# Shaping a minibinder against a DUF370 protein

The surface covered by this binder combines an exposed, largely hydrophobic β-strand with flanking helices that carry both polar and nonpolar side chains. It belongs to a DUF370 domain-containing protein from Eubacteriales. All structures and effects described here come from computation, with no experimental measurement.

Target sequence: MFLHLGGDIMVNTRDVIAILDVESVLDSRHSRNFISKQEKEGSIIRITDEETRSFVITEKSEGRRKKKNSVRQIKVYYSPISASTLQKRADLLIRSFSHTSSTNKEQNINI

Starting binder: NIYKEIAKEIINLIIDFAQARGEERKRIYRLLESYIEEIKELSKKNPSLKGKDVSVREDKDGKFTFYFVISAKNQ

The two are predicted to dock like this:
């Protein structure tokens, strides 16, 4: 299943670790330091020139090599789509895929 | 504002979770569960915190995904 992050960028929903609201990230020195580190390492993907509304953190394993399971690539997407909109899209995709399989375990923590 | 402090801790832990592996990743996940439960209780007591949503999903491979949204009203 693929989540559209804006522009022509799609990511596999299985690779998504977190979708964070941009202002929440900018309020944290810890998060700003992480973002700066990713920029220096070239791990940032800016989707469009539009104002960034969310950060999408992904993790992708390098292939299916048995001894390479510790090799992970973190990428951070700057998305013009809000975190709440991306959350709703991701939930719809997962629900649509899981419609015929009610045995899937999901935990939603609503506020 | 205690809600903002807890939300900041959750975001920091999510960042640490993304970079962690193995037992450390599991330890951070349990801390996240505790903080998320606390922010959930605060939201029940304070209706002005509506629009906050934290979702945790475990897929069939045991990967965990966090969708953390802080309301624009909290800005």
């Amino acid at each position: 299943m693929f989540l559209h992050l804006g522009g022509d960028i799609m990511v596999n929903t299985r690779d998504v670790i977190a979708i964070l609201d941009v202002e929440s990230v900018l309020d944290s020195r810890h998060s700003r330091n992480f973002i700066s580190k990713q920029e220096k390492e070239g791990s940032i993907i800016r989707i469009t020139d539009e104002e960034t509304r969310s950060f999408v953190i992904t993790e992708k394993s390098e292939g299916r090599r048995k001894k390479k399971n510790s090799v992970r690539q973190i990428k951070v997407y700057y998305s013009p789509i809000s975190a709440s909109t991306l959350q709703k899209r991701a939930d719809l995709l997962i629900r649509s895929f899981s419609h015929t399989s009610s045995t899937n375990k999901e935990q939603n923590i609503n506020i | 504002n205690i809600y903002k402090e807890i939300a900041k801790e959750i975001i920091n832990l999510i960042i640490d979770f993304a970079q962690a592996r193995g037992e450390e990743r599991k330890r951070i996940y349990r801390l996240l569960e505790s903080y998320i439960e606390e922010i959930k209780e605060l939201s029940k007591k304070n209706p002005s915190l509506k629009g906050k949503d934290v979702s945790v999903r475990e897929d069939k491979d045991g990967k965990f995904t966090f969708y953390f949204v802080i309301s624009a009203k909290n800005q």

The 75-residue binder has two helices followed by two strands. Its first helix lies against target Ser24, His30 and Phe34, while its second strand pairs with target Ile17 and Ile19. Each mutant is compared with the parent sequence, meaning the best design so far. All mutations are in the binder.

## The second strand and nearby loops

What happens with Asp61→Lys in a loop, plus Phe66→Met and Tyr67→Phe in the second strand?

Result: Predicted binding is stronger, and this mutant becomes the parent sequence. The binder repositions, and its strand pairing slips by one residue. Phe67 takes over from position 66 the backbone hydrogen bonds to target Ile17 and Ile19, while Met66 rests against target Thr13 and Val16. Position 61 makes no lasting contact before or after. The new alignment may fit better, but no single mutation can be credited.

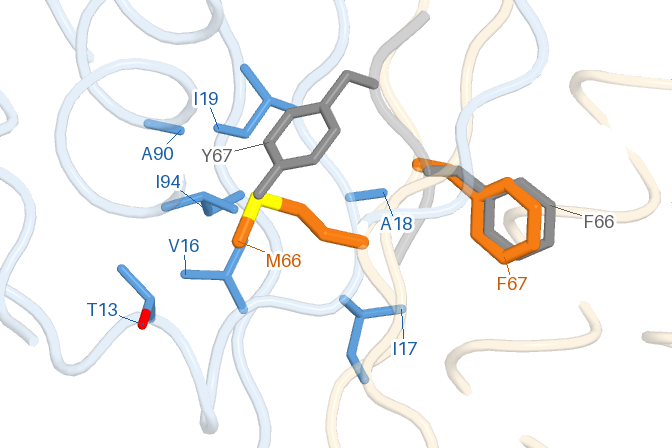
Tyr67→Phe and Phe66→Met near target Thr13, Val16, Ile17 and Ile19, with old side chains gray, new ones orange and target residues blue. In every panel, a dashed line is a polar contact in that particular model; the description keeps to bonds found in a majority of the models.

How does Ala72→Leu, in the loop after that strand, fare?

Result: It is expected to help, and it joins the parent sequence. Alanine only grazes target Asn110, and leucine only grazes target Ser24. A few contacts elsewhere disappear, so the contacts offer no clear explanation for the gain.

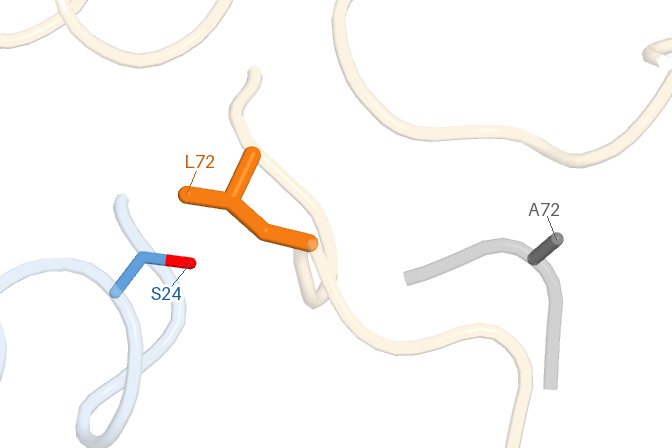
Ala72→Leu beside target Ser24, with the old binder overlaid on the new pose.

What does Val69→Lys do in the second strand?

Result: Predicted binding is much weaker, so valine stays. Val69 forms backbone hydrogen bonds with target Ile19 and Asp21 and nestles against target Leu20. Lysine loses all of this and touches target Ser84 instead. Valine's branched, nonpolar side chain favors strand geometry and probably suits this greasy edge far better than a long, charged one.

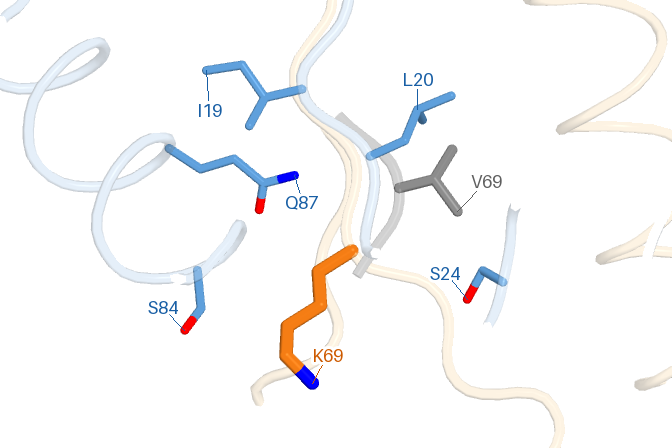
Val69→Lys among target Ile19, Leu20, Ser84 and Gln87.

And Ile70→Asn, just past the strand's end?

Result: The mutant ranks worse. Isoleucine lies against target Ala83, Ser84 and Gln87. Asparagine stays against Ala83 and Ser84 and hydrogen-bonds to Gln87. A polar group must give up water to form such a bond, which may be why it brings no net benefit.

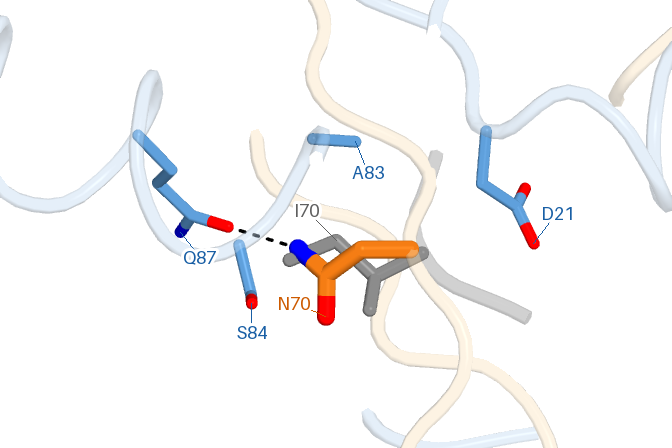
Ile70→Asn next to target Ala83, Ser84 and Gln87.

Does Asp59→Glu, in the loop between the strands, make a difference?

Result: Predicted affinity is lower. Aspartate has no persistent contact, whereas the longer glutamate brings its negative charge near target Asp91 and Glu106. Repulsion is a plausible cause, and binder Arg57 also loses touch with target Ile94.

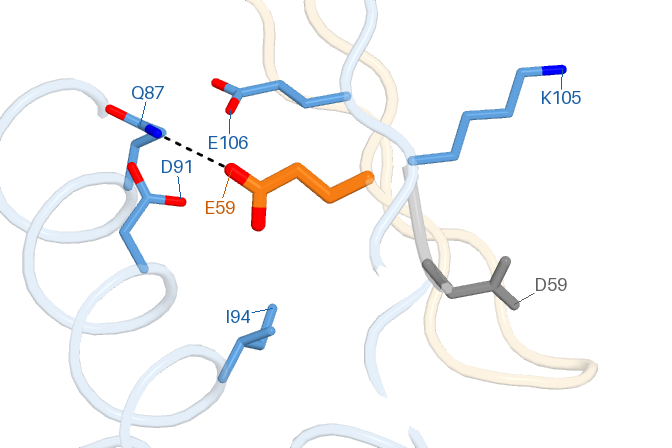
Asp59→Glu near target Asp91, Ile94 and Glu106, with the old binder overlaid on the new pose.

What comes of combining Arg21→Asp, Met66→Val and Val69→Lys?

Result: The combination is predicted to be strongly deleterious. Asp21 removes a positive charge from beside target Arg72 but hardly reaches that residue. Val66 gives up methionine's contacts with target Thr13 and Val16, and Lys69 finds no stable partner. The binder moves, and even its Phe67 comes unpaired. Val69→Lys alone is very costly, so the other mutations cannot be judged here.

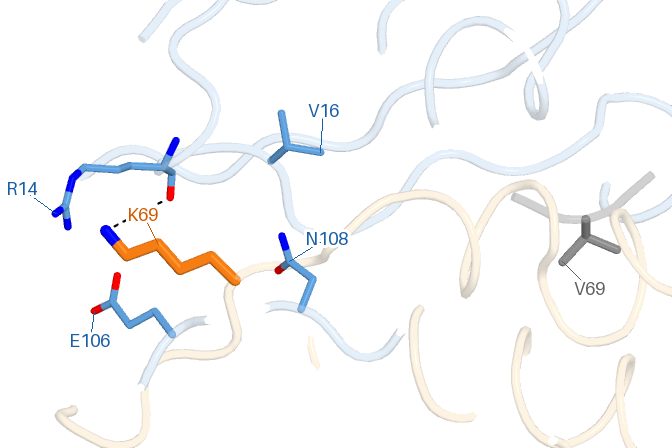
Val69→Lys with target Arg14, Val16, Glu106 and Asn108, the old binder overlaid on the new pose.

How about Met66→Val, Ile70→Ala and Leu72→Val together?

Result: This mutant ranks far worse. Val66 no longer covers target Thr13 and Val16, Ala70 leaves the target's Ala83–Gln87 patch, and Val72 loses a faint contact with target Ser24. Every side chain shrinks, so lost packing may add up, though the blame cannot be divided.

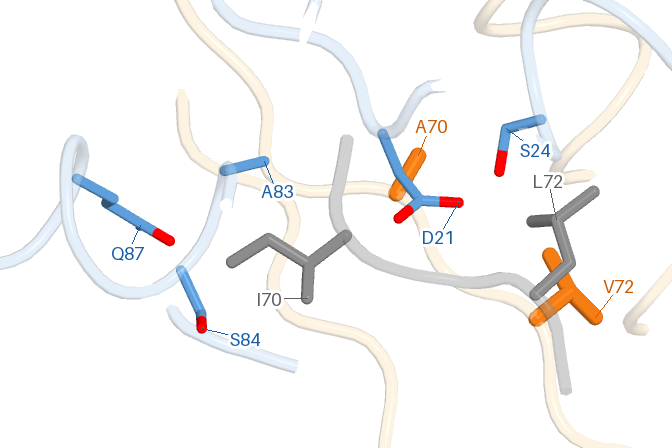
Ile70→Ala and Leu72→Val near target Asp21, Ser24, Ala83 and Gln87.

What is the effect of Phe68→Tyr in the second strand?

Result: It is expected to hurt. Both rings sit against target Ile19 and Gln87, and tyrosine also reaches target Ala90. Its hydroxyl gains no evident hydrogen bond, so it may be paying the price of entering a mostly nonpolar spot.

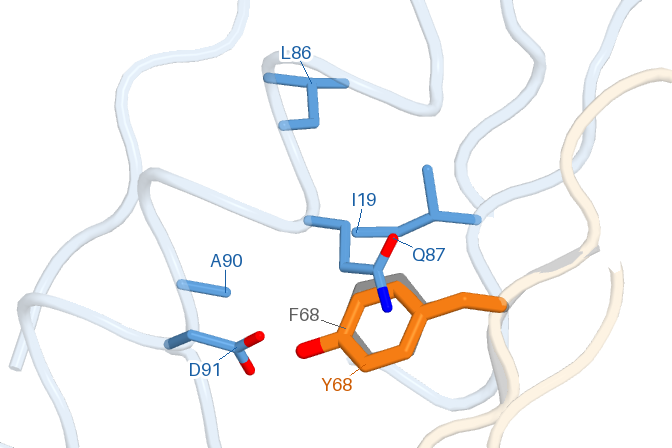
Phe68→Tyr among target Ile19, Leu86, Gln87 and Ala90.

## The helices and the first strand

How does the second helix respond to Ile39→Leu?

Result: Predicted binding weakens. Isoleucine touches Ile111 at the target's C-terminus, and leucine does not hold that contact. The two are equal in size, which suggests that the position of the branch matters.

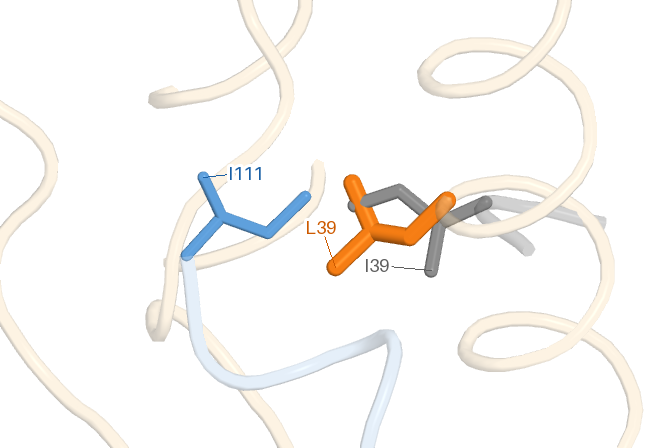
Ile39→Leu beside target Ile111.

What about Ile15→Tyr in the first helix?

Result: The mutation is predicted to be deleterious. Isoleucine meets target His30 and Phe34. Tyrosine keeps these, extends to target Leu20 and Ile57, and hydrogen-bonds to target Ser31. However, binder Asn12 loses its hydrogen bond to target Ser28. The bulky ring may disturb the seating of the helix, a reminder that more contact need not mean a better fit.

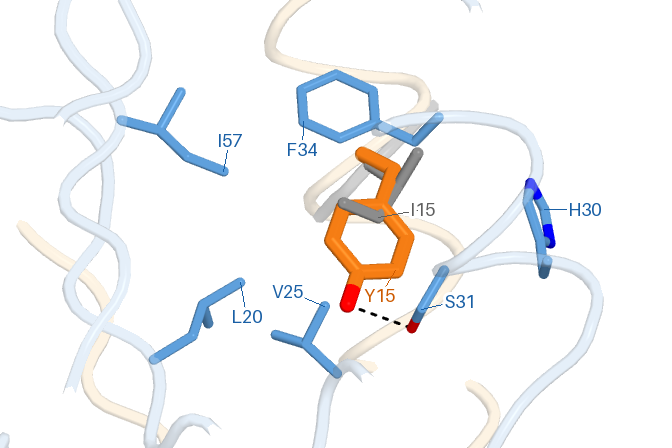
Ile15→Tyr among target Leu20, His30, Ser31, Phe34 and Ile57.

Where do Gln19→Lys, Lys52→Arg and Arg57→Gln lead?

Result: Predicted affinity is far lower. Gln19 leans on target Phe34 and hydrogen-bonds to target Lys37, and lysine does neither. Position 52 loses a marginal contact with target Ile111, position 57 still touches target Ile94, and the binder settles differently. Replacing the partner of target Lys37 with another positive charge is a reasonable suspect, but it is not tested alone.

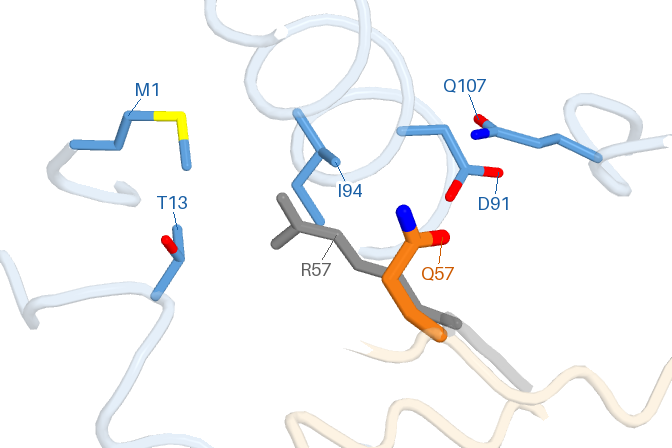
Arg57→Gln near target Asp91, Ile94 and Gln107.

What follows from Asn12→Ser, Arg57→Leu and Lys60→Glu?

Result: Together they rank worse than the parent sequence. The shorter Ser12 loses asparagine's hydrogen bond to target Ser28 and only skims target His30. Leu57 adds target Ala90 and Asp91 to its contact with Ile94, while Glu60, in place of an unengaged lysine, brushes target Ser102. The lost hydrogen bond may outweigh the added packing, although the effects are not separated.

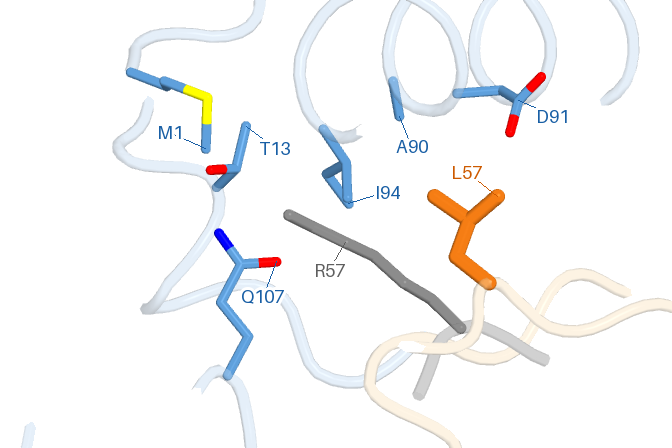
Arg57→Leu against target Ala90, Asp91 and Ile94.

## Along the target's exposed strand

How do Arg21→Ser, Val69→Lys and Ser71→Pro fare as a set?

Result: Predicted binding is much weaker. Lys69 again fails to pair with target Ile19 and Asp21. Ser21 keeps little of arginine's contact with target Arg72, and Pro71 loses serine's light touch on target Asp21 and Ser24. The binder is displaced, with its Ile70 leaving target Ala83 and Ser84. The lysine could account for this by itself.

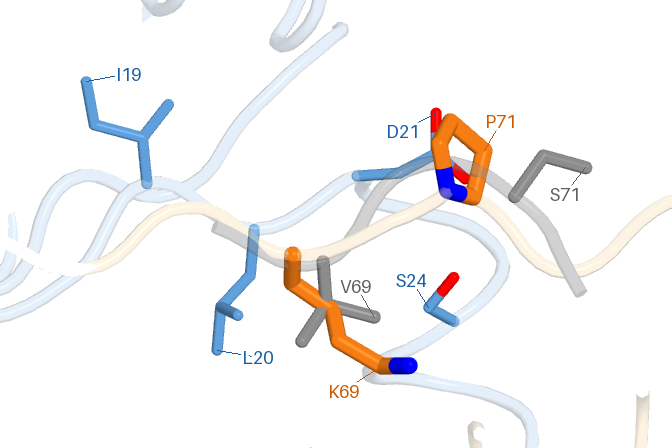
Val69→Lys and Ser71→Pro near target Ile19, Leu20, Asp21 and Ser24.

What if Ile14→Leu and Phe17→Leu in the first helix accompany Val69→Ala?

Result: The set is expected to hurt badly. Position 14 stays at the margin of the interface, and Leu17 scarcely reaches target Ile17, which phenylalanine covers. Ala69 keeps the backbone pairing with target Ile19 but loses Asp21 and Leu20, contacting target Ala83 and Gln87 instead. Either weakened site could contribute.

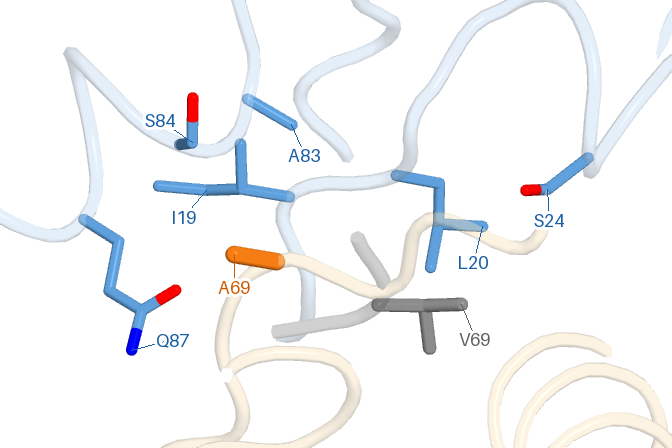
Val69→Ala among target Ile19, Leu20, Ala83 and Gln87.

What does Val69→Pro do on its own?

Result: It ranks far worse. Proline sits against target Ala83, Ser84 and Gln87 as the binder shifts, and both positions 67 and 69 lose their strand pairing. Proline has no backbone NH to donate. Like lysine and alanine, it also lacks valine's strand-favoring branch, a likely common thread.

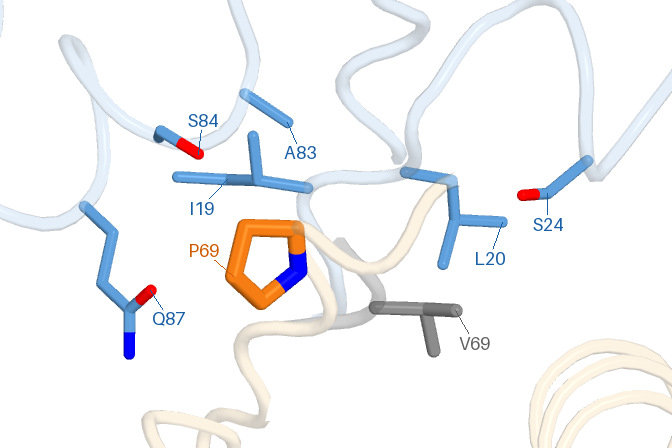
Val69→Pro near target Ile19, Leu20, Ala83, Ser84 and Gln87.

And Phe17→Leu by itself?

Result: Predicted affinity drops sharply. The binder's phenylalanine rests on target Ile17, while leucine makes no lasting contact. Being hydrophobic is apparently not enough, and the ring's reach and broad face seem to matter. This mutation could also explain much of the loss in the earlier mutant that contains it.

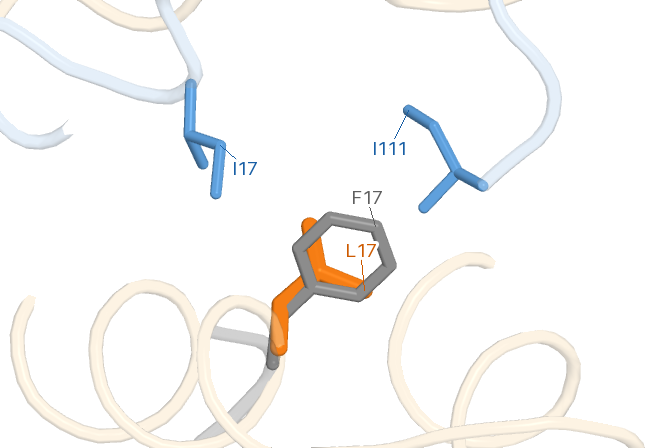
Phe17→Leu with target Ile17 and Ile111.

## The loop after the second strand

What is the outcome of Ile70→Gly?

Result: Predicted binding is stronger, and glycine enters the parent sequence. Isoleucine's contacts with target Ala83, Ser84 and Gln87 give way to a hydrogen bond from the binder's backbone to target Ser24. Binder Phe68 now reaches target Ala83, Ile11 meets target Ser24, and Lys8 forms a salt bridge with target Asp27, although Ile15 loses target His30. Glycine may permit a backbone shape that is harder for isoleucine, asparagine or alanine to adopt.

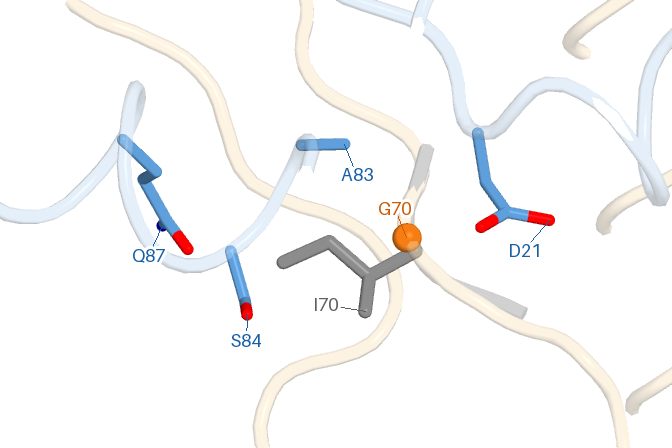
Ile70→Gly near target Asp21, Ala83, Ser84 and Gln87.

How does Lys73→Ser compare?

Result: It is predicted to be neutral, and lysine is retained. Serine gives up the salt bridge to target Glu23 and remains only loosely near it. A charge pair so close to the binder's end may be too mobile and water-exposed to contribute much.

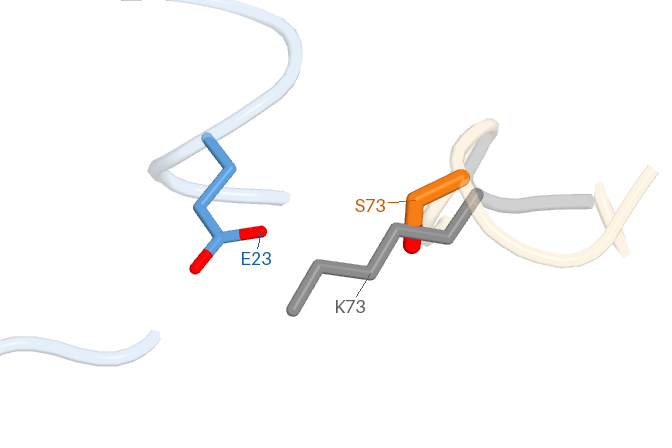
Lys73→Ser beside target Glu23.

## What the target's surface asks of a binder

The best design carries Asp61→Lys, Phe66→Met, Tyr67→Phe, Ala72→Leu and Ile70→Gly. It ranks far better than the start, and its interface is predicted with confidence.

Final binder: NIYKEIAKEIINLIIDFAQARGEERKRIYRLLESYIEEIKELSKKNPSLKGKDVSVREDKKGKFTMFFVGSLKNQ

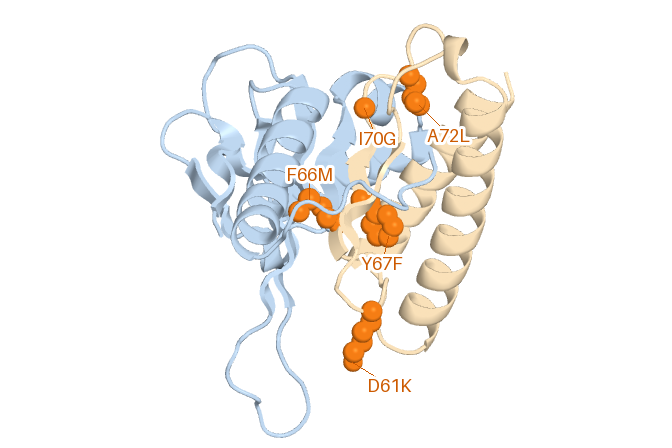
The final complex, with the target pale blue, the binder pale orange and side chains that differ from the start as orange spheres.

The predictions favor a binder that extends the target's strand, with Phe67 and Val69 pairing along target Ile17, Ile19 and Asp21. They prefer a branched, nonpolar valine at 69 against target Leu20, a phenylalanine at 17 over target Ile17, and a ring without a hydroxyl at 68 between target Ile19 and Gln87. Just beyond the strand, they favor a flexible glycine at 70 and a leucine at 72, both by target Ser24.

On the first helix, isoleucine is preferred to tyrosine at 15 beside target Phe34. Asn12 and Gln19, which hydrogen-bond to target Ser28 and Lys37, look worth keeping, though they are changed only in combinations. On the second helix, isoleucine is preferred to leucine at 39. The salt bridge from binder Lys73 appears optional.

Above all, the predictions argue against lysine or proline at 69 and leucine at 17. They also disfavor asparagine at 70 and a glutamate at 59 that reaches toward the target's acidic Asp91 and Glu106.